# Mutating a minibinder against a TCTP-like protein

The starting design is a 67-residue minibinder that lays two helices against a mostly helical face of its target, a translationally controlled tumor protein (TCTP)-like protein from Hexamitinae.

Target sequence: MPMIILKDIINKHEIASKAYITEEDWLLYKLKGKLIMPDVEDGAEDVEKVIDIPYKQALEEIPDFSKSNFASCMKAVMKAIVKTKKYTEMAPELVEEFKKKTTDWVKSTLENFDNYVFYSHANVEDYTKSFIVLCEWKGEEPWFYLIKDALMEEKV

Starting binder sequence: SKPITRADNRALPPADQAEVRALNKQFIPTVLRLLYRLMDGDDGPEAQADDALVHALNAQMEEVVAR

This is the structural model for those sequences.
């Protein structure tokens, strides 16, 4: 059975396996993370658990990620989305709905910015111009949000 | 464990908090206006001006927090 991966449409980095998607809505794939023990050498002591999604997908937390950094990421992401076949072929009323819902989502994200931790692919040159992964802790469960229209599927 | 977000746990003086809130009231609508234009494929002078304003407002907010 072919494995399907989700790649950043800007720089083609693999962001996640499609198999990790737990839920989705009109904008987001949502991936529920869990704490796992990392691969360690025999005899290692006091090993801390890690979140599975970023550990397995080589995603790194971006320290001190600002609202301006987020705005820059969204600029790059939206410039890429509007060039996709899906977007260019979308009915005008659906485009208008997407624009309104997306700006509402961005507003809510910026108003609640402290609720999120941000990740990028470990090998990105400039994370302010590439796909951005949001992480929201719901209690002890870390949830990862991916803008689905900024991803492309690839069979591997 | 929940990682520490970008939220600064250093308390700002009330006047600085008010200044940051006022700047943020400009910042968010500017970002939304920029993105709305970009979703129309419009990366012209008005979008470029909004992009510049986003960065200027952020720099002002960072300066308030740092002082």
């Amino acid at each position: 059975m072919p494995m399907i991966i989700l790649k950043d449409i800007i720089n083609k980095h693999e962001i996640a396996s499609k198999a990790y998607i737990t839920e989705e809505d009109w904008l987001l794939y949502k991936l529920k993370g869990k704490l796992i023990m990392p691969d360690v050498e025999d005899g290692a002591e006091d090993v801390e658990k890690v979140i599975d999604i970023p550990y397995k997908q080589a995603l790194e937390e971006i320290p001190d990620f600002s609202k301006s950094n987020f705005a820059s990421c969204m600029k790059a992401v939206m410039k890429a989305i509007v060039k996709t076949k899906k977007y260019t072929e979308m009915a005008p009323e659906l485009v208008e709905e997407f624009k309104k819902k997306t700006t509402d989502w961005v507003k809510s994200t910026l108003e609640n910015f402290d609720n999120y931790v941000f990740y990028s692919h470990a090998n990105v040159e400039d994370y302010t111009k590439s796909f951005i992964v949001l992480c929201e802790w719901k209690g002890e469960e870390p949830w990862f949000y991916l803008i689905k229209d900024a991803l492309m599927e690839e069979k591997v | 464990s929940k990682p520490i977000t970008r939220a600064d746990n250093r308390a700002l003086p009330p006047a600085d908090q008010a200044e940051v809130r006022a700047l943020n009231k400009q910042f968010i609508p500017t970002v939304l206006r920029l993105l709305y234009r970009l979703m129309d494929g419009d990366d012209g002078p008005e979008a470029q001006a909004d992009d510049a304003l986003v960065h200027a407002l952020n720099a002002q907010m960072e300066e308030v927090v740092a002082r």

The binder's second helix supplies most of the interface. Its F27, I28, V31, L32, L35, L38 and M39 form a hydrophobic stripe against target residues including A71, M74, M78, V106 and L110. Nearby, binder D40, D43 and D51 form salt bridges with target K99, K79 and K75, respectively. The third helix runs past target S68 and S72, and binder P3, in the N-terminal loop, touches target W137.

All structures here are computed, and every effect comes from comparing predicted interfaces, with nothing measured. Each candidate carries one binder mutation and is compared with the incumbent, the best design so far.

## L38R

Binder L38, in the second helix, rests against target K75 and K79. Replacing it with arginine is predicted to be harmful. R38 still touches K75 but loses K79, and binder M39 gives up its contacts with target Y87 and F98. The likely problem is a positive charge placed beside a lysine, where leucine could lie along the hydrocarbon part of the side chain without repulsion. The starting design remains the incumbent.

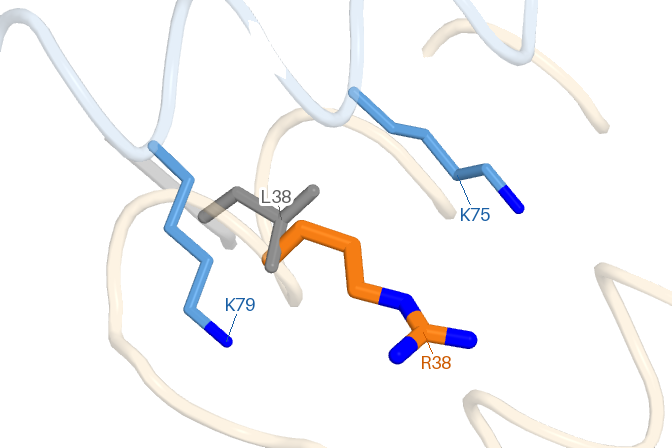
L38R beside target K75 and K79, with the old side chain in gray, the new one in orange and target residues in blue. Only one of the repeated predictions is pictured each time, with dashes for its possible hydrogen bonds; the text counts only contacts that most of the models share.

## M39L

Binder M39 sits among target M78, F98, K99 and T102 and makes a backbone hydrogen bond to target Y87. Leucine here is predicted to be harmless. It preserves all these contacts and also leans against Y87. The pocket seems to accept either nonpolar side chain, but with no clear gain, methionine stays.

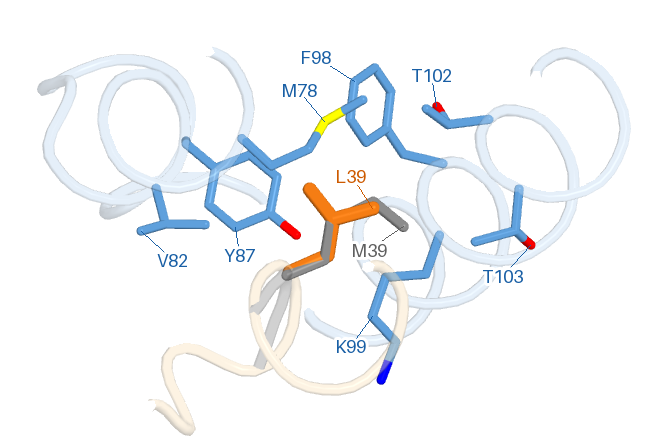
M39L among target M78, Y87, F98, K99 and T102.

## V54F

In the third helix, binder V54 only grazes target A71. The phenylalanine candidate is predicted to bind worse. Its ring does reach A71 more fully, but binder D43 loses its salt bridge to target K79, and binder D51 no longer lies against target K75. The extra bulk may shift the helices enough to cost more than the new contact earns. V54 is retained.

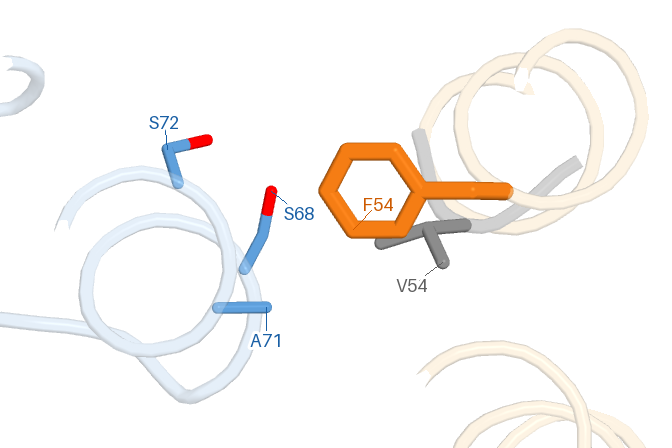
V54F near target S68, A71 and S72.

## P3E

This mutation replaces the loop proline that touches target W137 with a flexible, acidic residue. No appreciable change in affinity is expected. E3 lies against target K67 instead, without forming a salt bridge. One modest contact appears to substitute for another, and the incumbent stands.

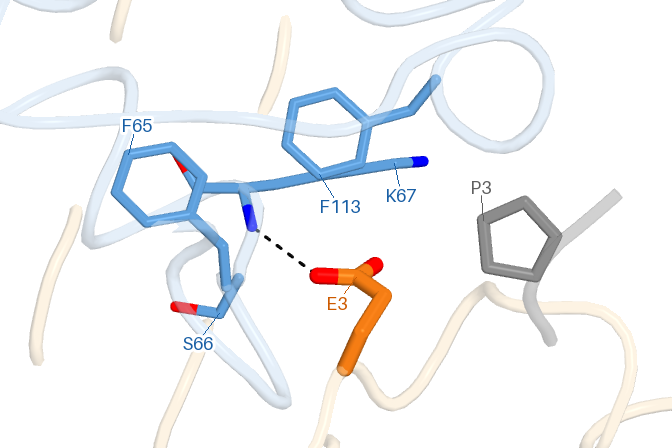
P3E near target F65, S66, K67 and F113, with the old binder overlaid on the new pose.

## Y36E

Binder Y36, in the second helix, hydrogen bonds to target E96 and lies against target K99 and T103. Glutamate is predicted to be harmless, although it keeps only the K99 contact. This suggests that the ring and its hydrogen bond add little overall. The mutation is not carried forward.

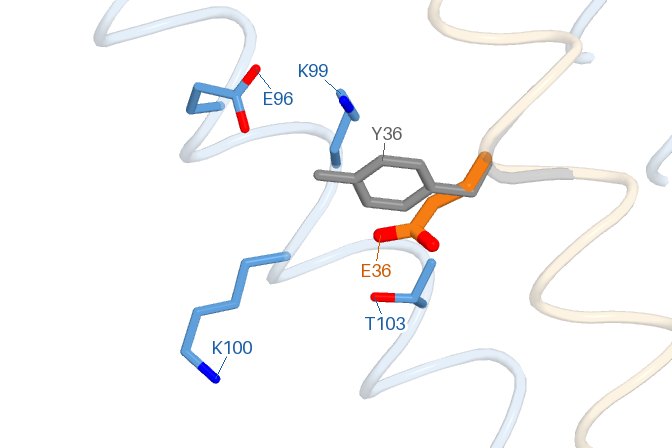
Y36E with target E96, K99, K100 and T103.

## N24D

Binder N24, also in the second helix, makes a hydrogen bond to target K67. With aspartate in its place, predicted binding is about the same. The hydrogen bond becomes a salt bridge, but charged groups are costly to draw out of water, which may cancel the added attraction. N24 stays.

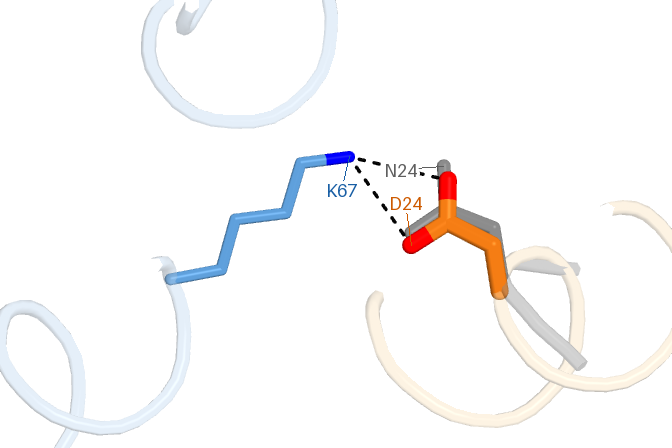
N24D facing target K67.

## Y36R

Arginine now replaces binder Y36, the neighbor of target E96, K99 and T103. This candidate is expected neither to enhance nor to reduce affinity. R36 forms a salt bridge with E96 and stays against K99, while the T103 contact disappears. Since opposite charges fare alike here, the position probably has little influence on binding. The incumbent is unchanged.

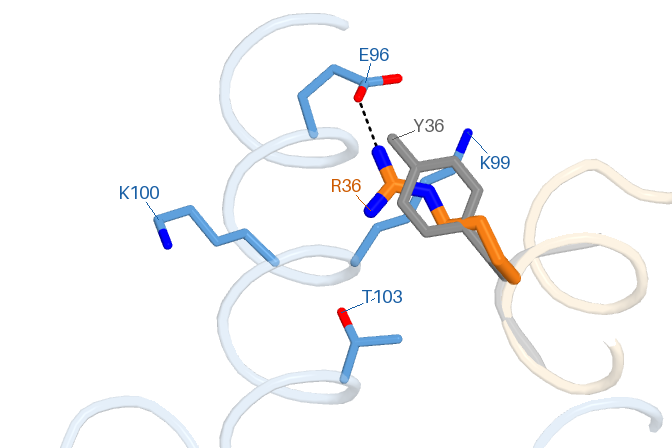
Y36R with target E96, K99, K100 and T103.

## P3R

Binder P3, with its contact to target W137, is changed to arginine. The mutation is predicted to be helpful. R3 settles against target D64, F65 and F113 and hydrogen bonds to the backbone of target F113 and Y116. Binder S1 and N58 also gain hydrogen bonds, to target S66 and S68, respectively.

Arginine combines a long reach with a tip that donates hydrogen bonds, well suited to backbone carbonyl oxygens. It probably anchors the loop in a way that neither proline nor glutamate can. The P3R design becomes the incumbent.

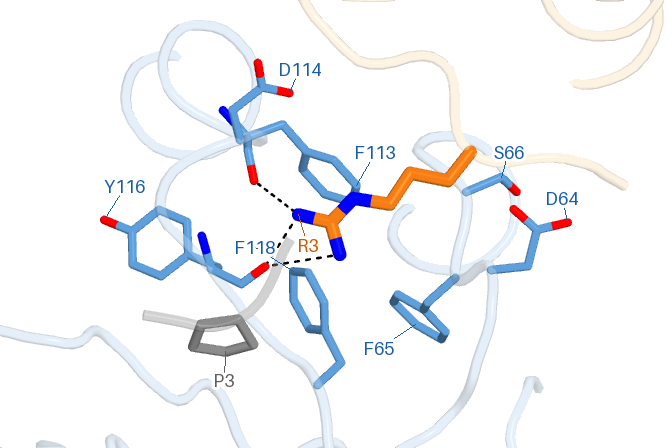
P3R among target D64, F65, F113 and Y116, with the old binder overlaid on the new pose.

## L38F

Phenylalanine replaces binder L38 against target K75 and K79, adding size without charge. This is expected to reduce affinity. F38 touches both lysines, yet binder D43 loses its salt bridge to K79 and binder D51 its close fit against K75. As with V54F, a large ring seems to disturb the neighboring acid–lysine pairs. Leucine is kept.

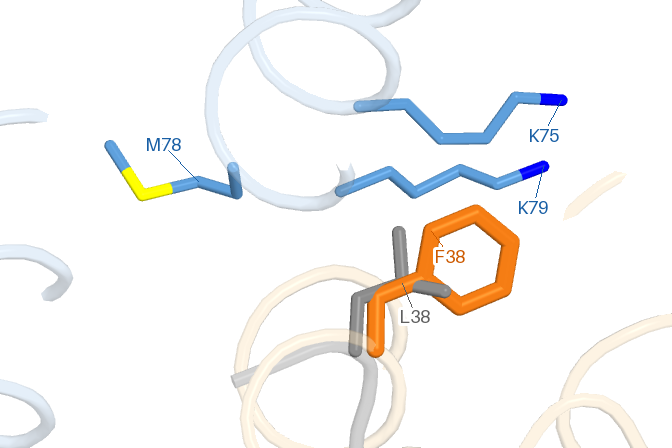
L38F beside target K75, M78 and K79.

## K2N

Binder K2, just before the new arginine, makes only glancing contact with target D64 and S66. The asparagine candidate is predicted to bind worse. N2 still brushes D64, but binder S1 loses its hydrogen bond to S66, and binder R3 loses target F65 and its hydrogen bond to target F113. Lysine may help position the loop through attraction to D64, so it stays.

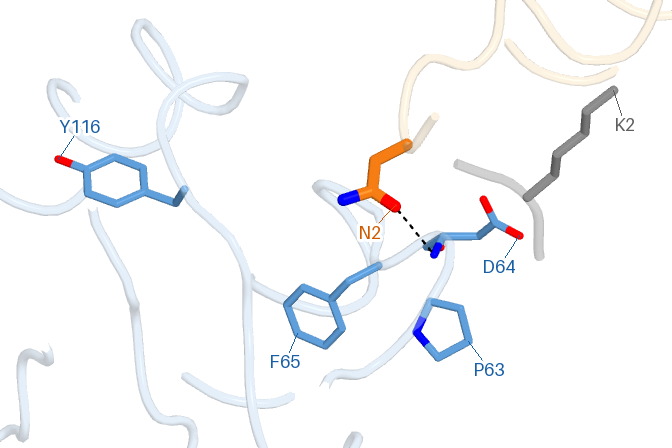
K2N near target P63, D64, F65 and Y116, with the old binder overlaid on the new pose.

## L35H

Binder L35 lies within the hydrophobic stripe, against target M74 and V106. Histidine is predicted to be harmless there. It leaves M74, keeps V106, reaches target M78, T102 and T103, and hydrogen bonds to T102. That partner may offset the cost of putting a polar ring in a largely nonpolar site. The incumbent keeps L35.

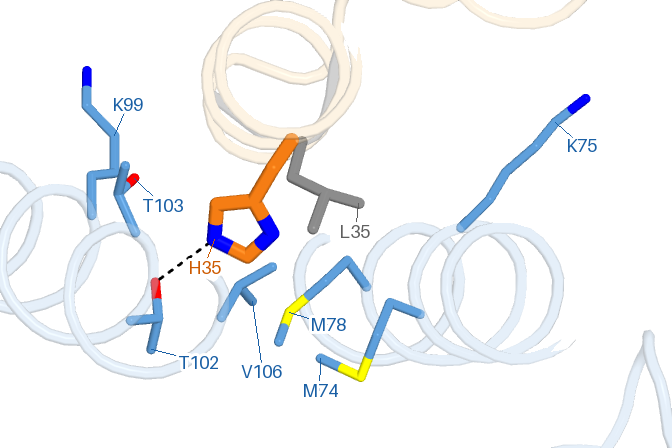
L35H among target M74, M78, T102, T103 and V106.

## K2E

This mutation reverses the charge of binder K2, which lies loosely by target D64 and S66. It is predicted to be harmful. E2 finds no lasting partner, binder R3 slips from target D64 and F65, and binder S1 again loses S66. Both substitutions at this position remove a positive charge near D64 and loosen the neighboring residues, supporting the idea that lysine helps seat the loop. K2 is retained.

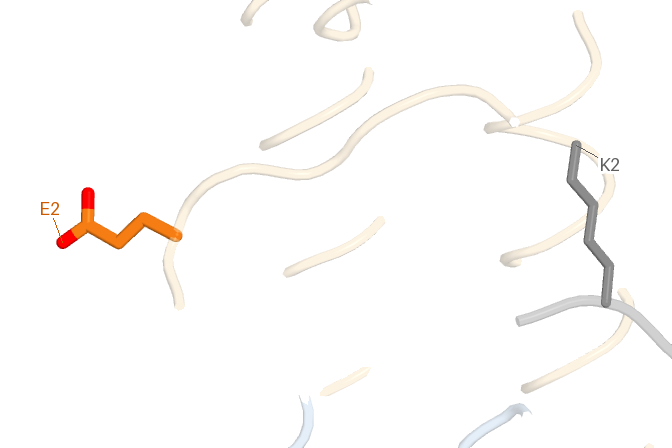
K2E, with the old binder overlaid on the new pose and no target residue close enough to draw.

## Y36E on the P3R design

Glutamate is tried again at binder Y36, which contacts target E96, K99 and T103, this time with R3 present. Once more, predicted binding is essentially unchanged. E36 merely skims K99, so even the loss of nearly all contact at this position seems affordable. Tyrosine stays.

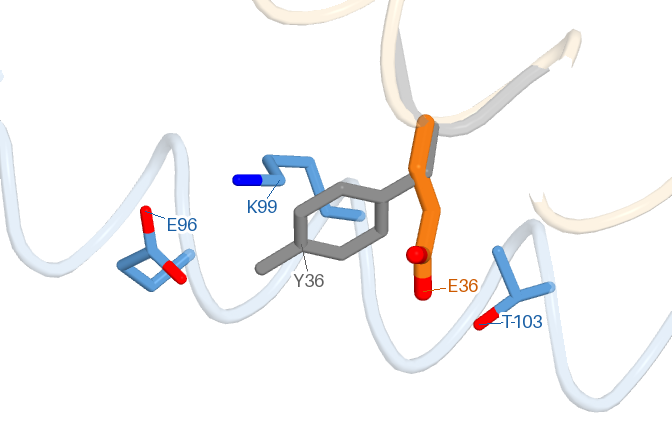
Y36E with target E96, K99 and T103.

## R3W

Binder R3 lies against target D64, F65 and F113 and bonds to the backbone of target F113 and Y116. Exchanging it for tryptophan is expected to reduce affinity. W3 abandons that site for target K67. Binder K2 gains a backbone hydrogen bond to target D114, but binder R6 loses its hold on D114 and binder S1 its bond to target S66. Size alone apparently cannot replace arginine's charge and hydrogen bonding, and R3 remains.

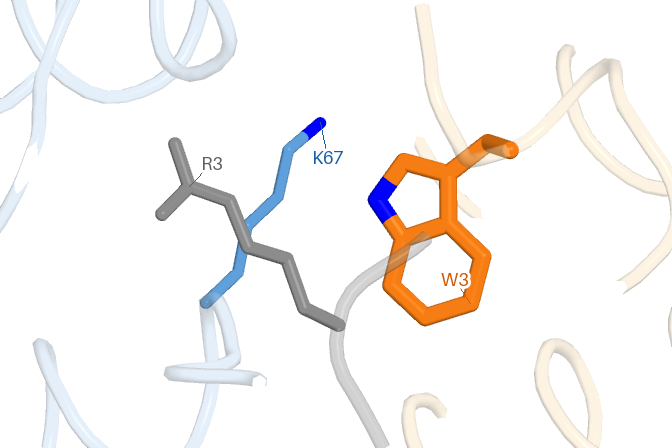
R3W near target K67, with the old binder overlaid on the new pose.

## N58Y

In the third helix, binder N58 touches target S68 and hydrogen bonds to it. The tyrosine candidate is predicted to bind better. The hydrogen bond is gone, but Y58 spreads across target S66, K67 and S68. Binder K2 also draws closer to target D64, while binder F27 leaves S68.

A broad ring covering this stretch is probably worth more than a small polar contact for which water competes. The design carrying P3R+N58Y becomes the incumbent.

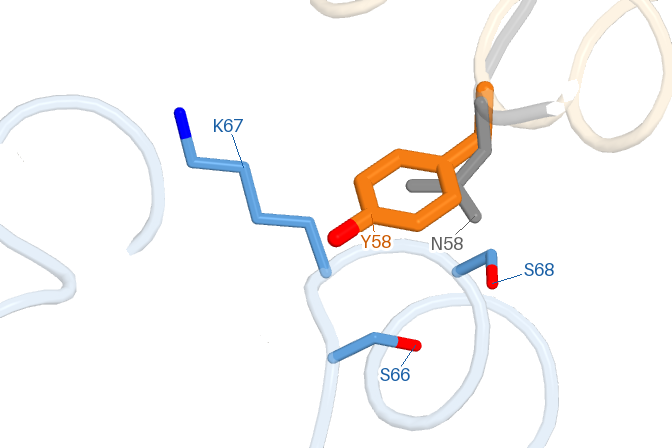
N58Y against target S66, K67 and S68.

## L38V

Binder L38, against target K75 and K79, is shortened to valine. The change is predicted to be harmless. V38 touches target M78 and K79, while binder L35 takes up contact with K75 and binder M39 reaches target V82. Taken with the arginine and phenylalanine results, this suggests a preference for a compact, uncharged side chain. With no clear gain, leucine stays.

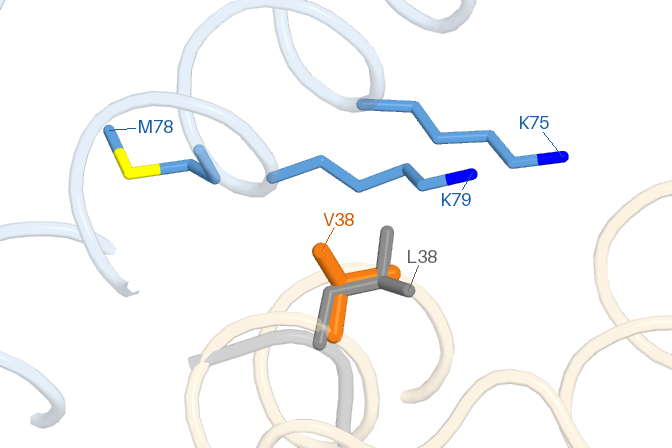
L38V beside target K75, M78 and K79.

## T5V

Binder T5, in the N-terminal loop, has only a faint contact with target D114. Valine, similar in shape but lacking the hydroxyl, is predicted to be harmful. V5 makes no persistent target contact, and binder S1 loses its hydrogen bonds to target S66, S68 and N69. The position's own contacts do not explain this; the hydroxyl may help shape the loop. T5 is kept.

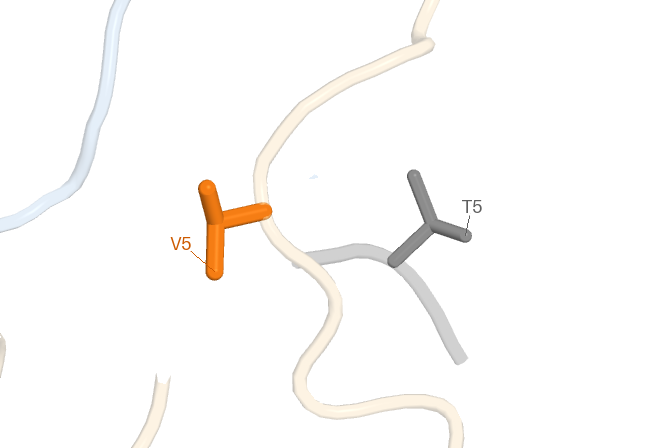
T5V, with the old binder overlaid on the new pose and no target residue close enough to draw.

## D40E

Binder D40, in the second helix, forms a salt bridge with target K99 but sits near the like charge of target E96. Lengthening it to glutamate leaves predicted affinity about where it was. E40 keeps the salt bridge and avoids the close approach to E96, while binder I28 loses contact with target K107. Either acid seems adequate, and the incumbent stands.

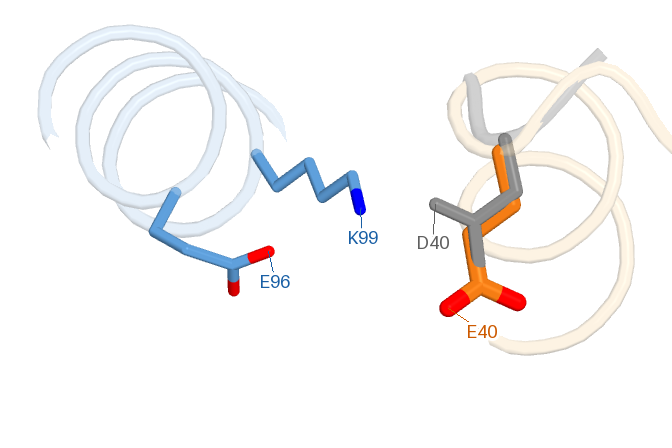
D40E near target E96 and K99.

## The final design

The best design carries P3R+N58Y. It has a confidently modelled interface and is predicted to bind far better than the start.

Final binder sequence: SKRITRADNRALPPADQAEVRALNKQFIPTVLRLLYRLMDGDDGPEAQADDALVHALYAQMEEVVAR

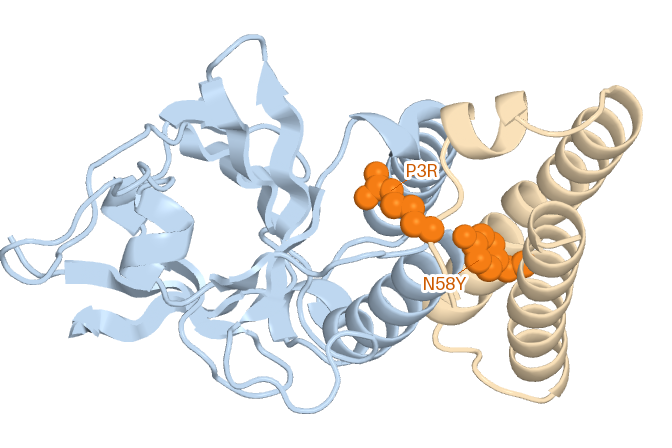
The final complex, with the target in pale blue, the binder in pale orange and the side chains of P3R+N58Y as orange spheres.

## What this target wants from a binder

The predictions favor a hydrophobic helix flanked by acids that meet target K75, K79 and K99. Binder F27, I28, V31, L32, L35, L38 and M39 carry this core, though the first four were never varied. Position 39 accepts methionine or leucine, and position 35 tolerates histidine, which finds a hydrogen bond partner. Position 38 suits leucine or valine. Arginine or phenylalanine there is best avoided, as is phenylalanine at 54.

The predicted gains lie toward one end of this core. Binder position 3 favors arginine, reaching the backbone of target F113 and Y116, and position 58 favors tyrosine, covering target S66 to S68. The loop around R3 is best left with its K2 and T5, which appear to matter despite little direct contact. By contrast, binder positions 24, 36 and 40 accept the polar and charged replacements tried, and new salt bridges at 24 or 36 bring no predicted advantage.